Side-chain edits at the interface of a nanobody with NADH dehydrogenase

The target is an NADH dehydrogenase from Pseudomonadota, or possibly one domain of it: MPSGSPRASRAPSDQRMKMSRERDAGGPIVRGLSAAGFRLDETTVLSAALLTVSDAEAWTPPPLAELTEEALAPILEPAPEFILIGTGDTLARPPRALVDALDARGIGVEAMDSRAAAKAWGVLRSEGRQIGAALYPLGGDPQR

The starting binder is a nanobody (VHH) of 112 residues: EVQLVESGGGLVQAGGSLRLSCVASGITVEDSLLAWYRQPPGNERDWVATILRRIISYADSVKGRFTVSRDNAKNTLYLQMNSLEPEDTATYYCWDAMNDIWGQGTLVTVSS

Predicted structure:
């Protein structure tokens, strides 16, 4: 899925389109978005996800207003430069206490809607940044 | 409809400076994931820099010499290029990652 990635390409006897090598080199990326969630490969779609540079896992997020470091533990080890928080269909504000706690550890927080966060993840990972992401569900679920 | 229009390219001597502009319509640069790429003559497009909110990233080859910024009132993304080298000669493009839209590019030629 080349969407979100710039392409400089050759035909495929070499033009794999950066397909499998690009995916493998960058760790988990979100390859598609739908009402069902964040597609990671042909068979894996997560409705909410925690992403690190090496792993993706399904996530049962608390309401955003109740989000804590504890809920984010899988993406905070090792400590990233910053994390992306995808807040669902629209931008919402994570708790100030969470942002302050992460700031005290030197971890930045960037909140955006989840579609933007998924795109940003792919771009920033291809740039080699040490980052984490927590993606709240798409599809108009008001809980998050 | 999303449109991106680059400008500010031209001929400059090595060591000189240029500022490129990318004027956007159909999106808000403040909230968008935007990037600068460049395509040297006869070569593939190379990533230069990315901006999303407060997150700014640069390719190693341009760190310390290039600065990305934006003017939200003018809905414009900028690339300030200092200490230009002949290797910076390329057509420079801005890119909107959310919509996968490219501008038409602006040519920068750095003479030695």

The site on the target comprises a helical face running from Ala116 to Glu127, strand residues including Phe82, Glu110 and Met112, and the loop residue Arg129. The nanobody meets it with its three binding loops, CDR1 to CDR3, and with framework residue Trp47. Numbering is sequential along each chain and follows no antibody scheme. All structures and binding effects described here are predicted, not measured. Each step modifies the parent sequence, the best design up to that point.

Step 1. R53H, in CDR2, is expected to enhance affinity and enters the parent sequence. Arg53 simply rests against target Glu110, whereas histidine keeps that contact and adds a hydrogen bond. The compact ring may present a donor to the carboxylate more precisely than flexible arginine does. The binder also shifts, giving up the backbone hydrogen bond from its Ile56 to target Arg129.

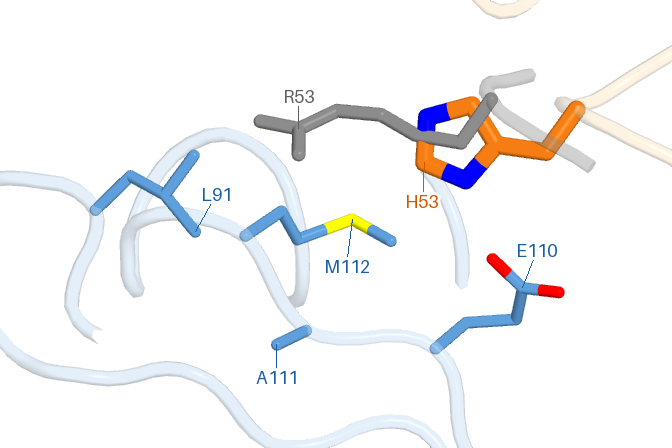
R53H, with the old side chain in gray, the new one in orange, and target residues Leu91, Glu110, Ala111 and Met112 in blue. The close-ups each come from a single predicted structure, whose polar contacts are dashed; some don't hold up in repeat predictions, and the text doesn't count them.

Step 2. H53R with I55L, both in CDR2, scores below the parent sequence, which is retained. The restored arginine only grazes target Glu110 and loses the hydrogen bond, while binder Ser57 loses its bond to target Glu127. Leucine, like isoleucine, lies against target Phe82 and Glu110. The reversal of step 1 could explain the result, leaving the effect of leucine unresolved.

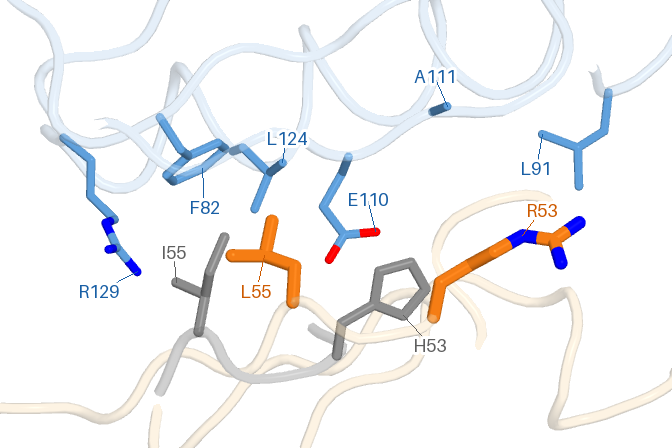
H53R and I55L near target Phe82, Leu91, Glu110 and Ala111.

Step 3. W95Y, in CDR3, is predicted to be deleterious and is dropped. Tryptophan covers Val123 on the target helix, which the smaller tyrosine scarcely reaches. Binder Leu33 also loses that valine, although binder Leu52 gains contact with target Glu110. The broad indole probably shields this nonpolar part of the helix better than a phenol can.

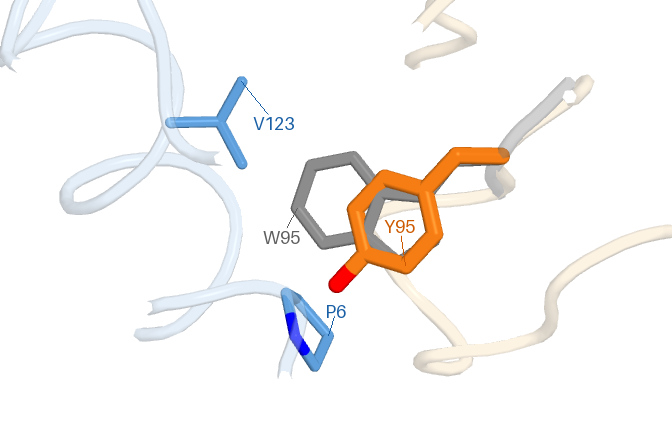
W95Y beside target Pro6 and Val123, with the old binder superimposed on the new pose.

Step 4. With R54F and I56V in CDR2, the modelled interaction gets weaker, and neither edit is kept. Arg54 forms a salt bridge with target Glu110, whereas phenylalanine finds no lasting partner. Val56 makes a backbone hydrogen bond to target Arg129, which Ile56 only brushes. Losing the charge pair may outweigh that gain, but this step cannot separate the edits.

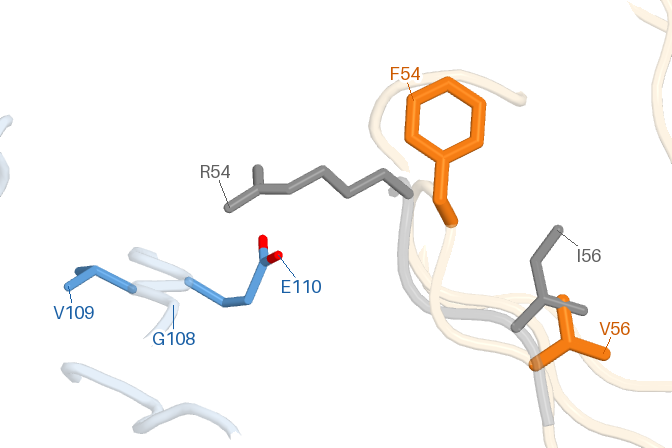
R54F and I56V, with target Gly108, Val109 and Glu110.

Step 5. S57R, in CDR2, comes out behind in the prediction, so serine stays. Its hydroxyl forms hydrogen bonds with target Glu127 and Arg129. The arginine variant cannot be placed reliably, so its contacts are unknown. A long cation might pair with the glutamate, but it could also crowd this polar junction and repel the target's arginine.

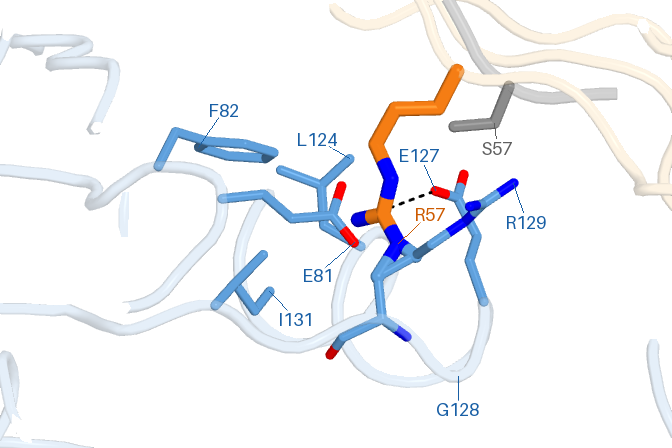
S57R among target Glu81, Phe82, Glu127 and Arg129.

Step 6. R54P is expected to reduce affinity greatly and is discarded. The edit removes the side chain that pairs with target Glu110, and no dependable binding geometry emerges. Proline also restricts the backbone and lacks an amide hydrogen, so it may distort CDR2 as a whole.

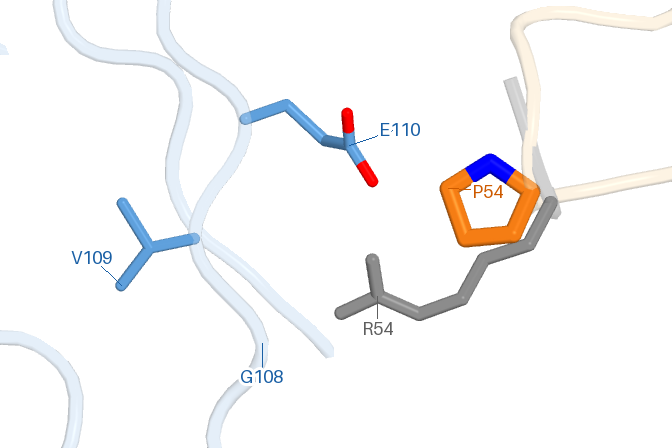
R54P near target Gly108, Val109 and Glu110, with the variant overlaid on the earlier design's pose.

Step 7. I55K scores far below the parent sequence and is not adopted. Ile55 sits against target Phe82 and Glu110, while the position of the lysine variant on the target is uncertain. Although the nearby glutamate might seem to invite a positive charge, nonpolar cover for the phenyl ring appears to matter more.

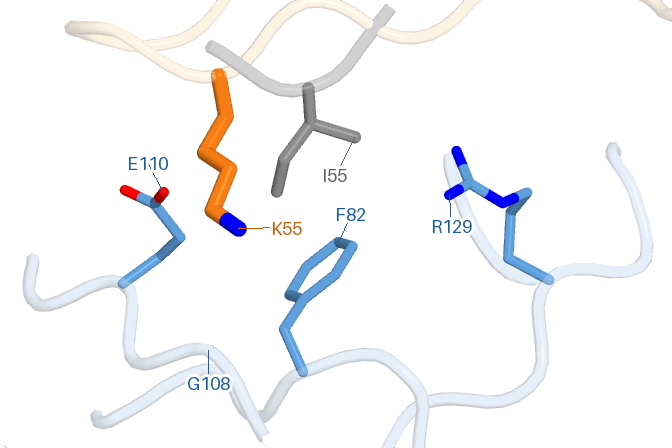
I55K beside target Phe82, Gly108, Glu110 and Arg129.

Step 8. L33M, in CDR1, is predicted to be beneficial and is carried forward. Leucine touches Ala120 and Val123 on the target helix, and methionine keeps both while extending to target Leu124. Its longer, unbranched chain plausibly follows the helix surface further without adding a charge.

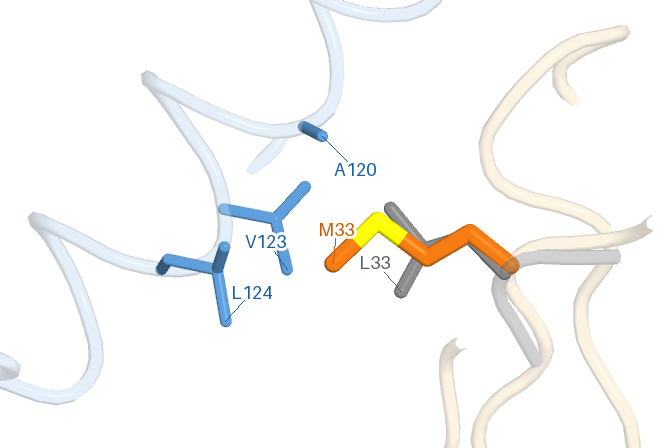
L33M against target Ala120, Val123 and Leu124.

Step 9. With I55W in CDR2 and M98F in CDR3, the modelled interaction gets much stronger, and both edits join the parent sequence. Trp55 retains the contacts of isoleucine with target Phe82 and Glu110, reaches target Gly108, and forms a hydrogen bond to the glutamate. Where Met98 touches target Ala116 and Lys119, Phe98 lies against target Met112 and Ala116 and makes a backbone hydrogen bond to the lysine. As the binder resettles, its Leu52 meets target Met112 and its Ile56 regains the backbone bond to target Arg129. The aromatic rings probably fill the interface more completely, though neither edit can be credited alone.

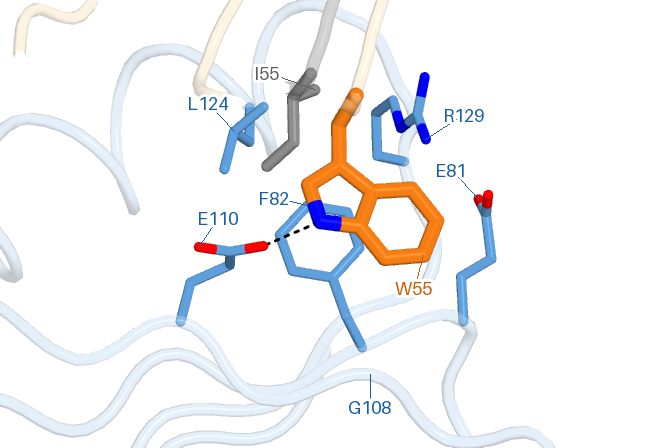
I55W, with target residues including Phe82, Gly108 and Glu110.

Step 10. F98Y comes out far behind in the prediction, and phenylalanine remains. Tyrosine preserves the contact with target Ala116 and the backbone bond to target Lys119 but loses target Met112. The only chemical difference is a hydroxyl, which suggests that this nonpolar spot offers it too little room or no bonding partner.

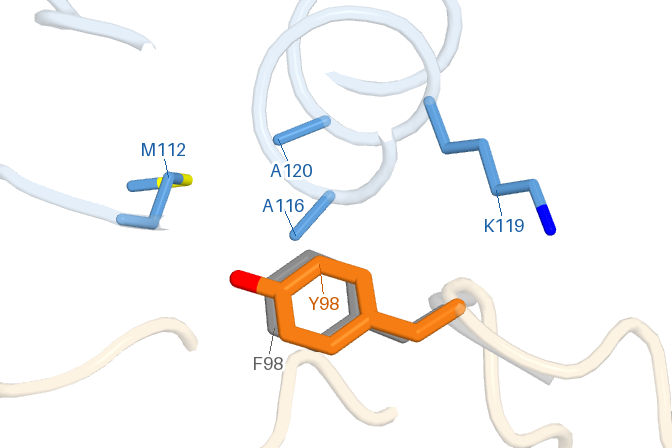
F98Y among target Met112, Ala116, Lys119 and Ala120.

Step 11. D100S, in CDR3, is predicted to be neutral, leaving the parent sequence unchanged. Neither aspartate nor serine makes a persistent contact with the target, which probably explains why removing the charge matters so little.

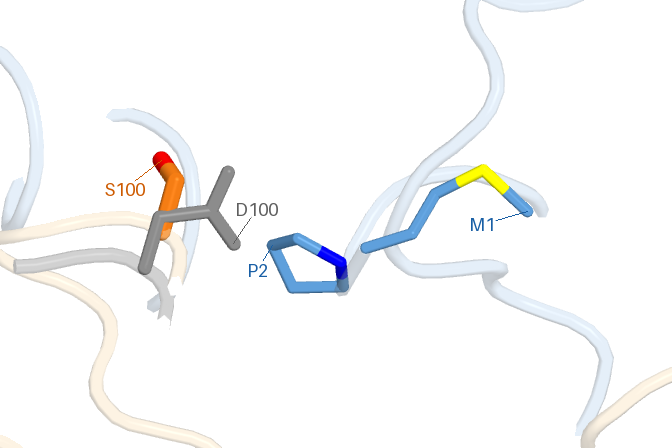
D100S, with target Met1 and Pro2.

Step 12. I56V on its own scores about level with the parent sequence, which keeps isoleucine. Both residues make a backbone hydrogen bond to target Arg129, an interaction that should not need the extra methyl group. This points toward R54F as the costly edit in step 4, although the surrounding sequence has since changed.

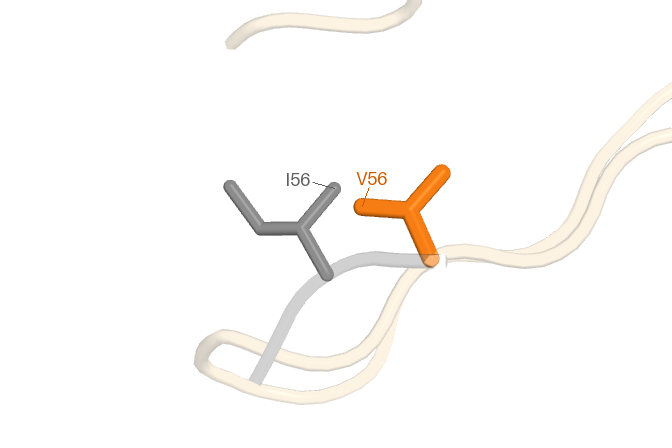
I56V, with no target residue near enough to be drawn.

Step 13. R54P, now in the presence of binder Met33, Trp55 and Phe98, is predicted to be strongly deleterious and is again rejected. Here Arg54 only skims target Gly108 and Glu110, yet the proline variant still lacks a credible placement. With no salt bridge to lose, a disturbed CDR2 backbone is the explanation that better fits both proline steps.

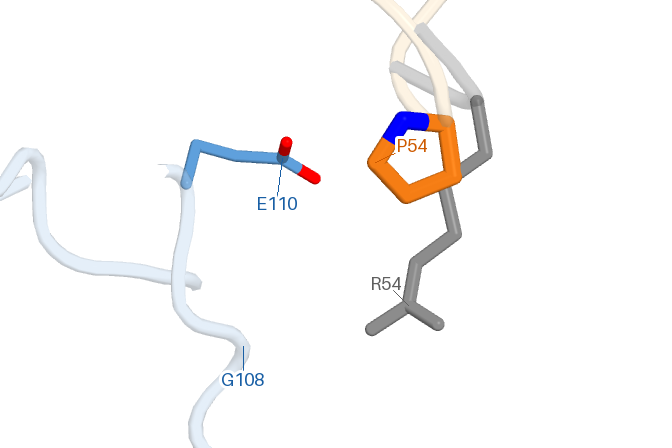
R54P beside target Gly108 and Glu110, with the variant overlaid on the earlier design's pose.

Step 14. L52I, in CDR2, is expected to reduce affinity and is set aside. Both isomers touch target Met112, but with isoleucine present, binder Phe98 loses its own contact with that methionine. Moving the branch closer to the backbone may upset a nonpolar cluster shared between CDR2 and CDR3.

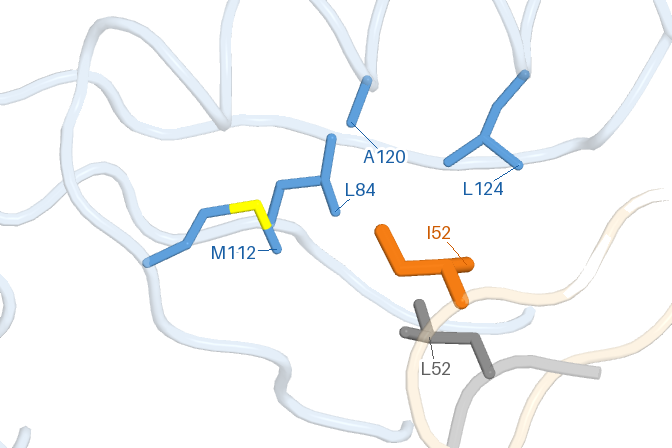
L52I among target Leu84, Met112, Ala120 and Leu124.

Step 15. M33I makes the modelled interaction much weaker, so methionine is retained. Met33 spans target Ala120, Val123 and Leu124, whereas isoleucine reaches only the alanine. Together with leucine in step 8, this suggests that hydrophobicity is insufficient here without reach along the helix.

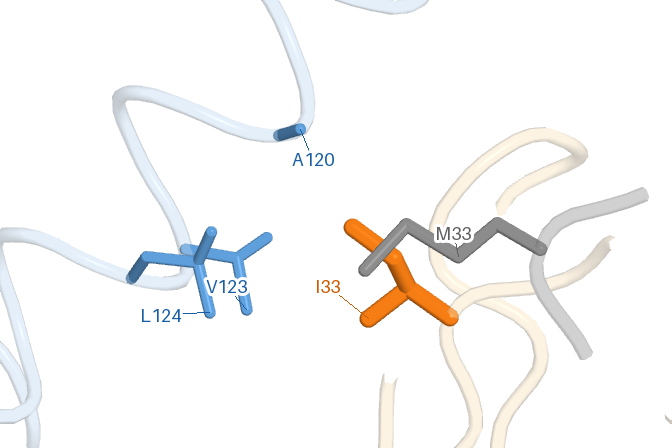
M33I against target Ala120, Val123 and Leu124.

Step 16. W95Y with A97K, both in CDR3, scores far below the parent sequence, and neither is adopted. Ala97 lies at the fringe of target Lys119 and Val123, while lysine leans on the valine and forms a salt bridge with target Glu127. Tyr95, however, loses the hold that tryptophan has on the same valine, and the nanobody binds in a different pose. Step 3 makes W95Y a likely contributor, and the separate effect of A97K is unknown. A new salt bridge need not compensate for a rearranged interface.

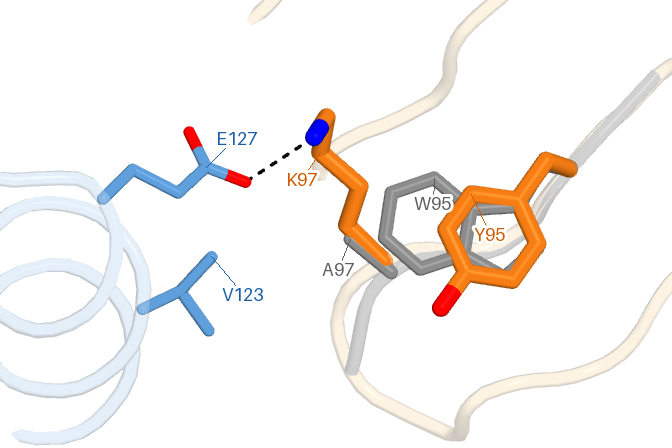
W95Y and A97K near target Val123 and Glu127, with the old binder superimposed on the new pose.

The best design overall carries L33M, R53H, I55W and M98F. It comes out far ahead of the starting nanobody in the prediction, and its interface is modelled with confidence.

Its sequence is: EVQLVESGGGLVQAGGSLRLSCVASGITVEDSMLAWYRQPPGNERDWVATILHRWISYADSVKGRFTVSRDNAKNTLYLQMNSLEPEDTATYYCWDAFNDIWGQGTLVTVSS

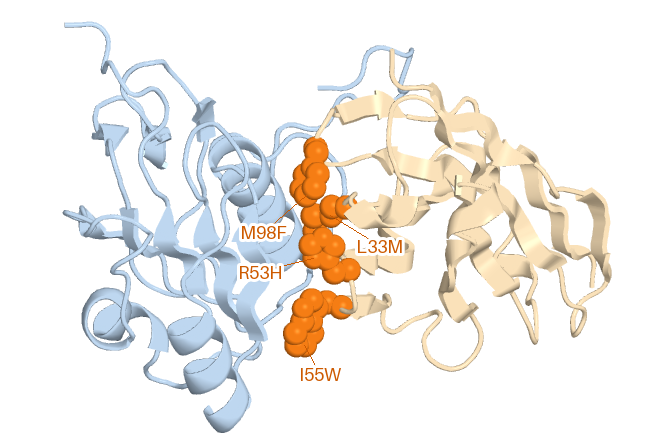
The whole final complex, with the target in pale blue, the binder in pale orange, and side chains that differ from the start as orange spheres.

Against this target, the predictions favor closely fitted nonpolar side chains supported by hydrogen bonds. On the helix, they favor a long, flexible methionine at binder position 33 across target Ala120, Val123 and Leu124, with binder Trp95 also covering the valine. Around target Met112, they favor leucine at binder position 52 and phenylalanine at 98. Near target Phe82 and Glu110, the preferred design offers rings that both pack and form hydrogen bonds, namely histidine at 53 and tryptophan at 55, the latter tested only together with Phe98. Binder Trp47, Thr50 and the small Ser57 supply hydrogen bonds to target Glu127, although the first two are never varied.

Binder position 56 tolerates valine and position 100 tolerates serine. The predictions disfavor proline at 54, lysine at 55, arginine at 57, isoleucine at 33 or 52, and tyrosine at 95 or 98. Several of these are ordinarily conservative exchanges, so the modelled site appears to select for the exact shape of a side chain as well as its chemical class.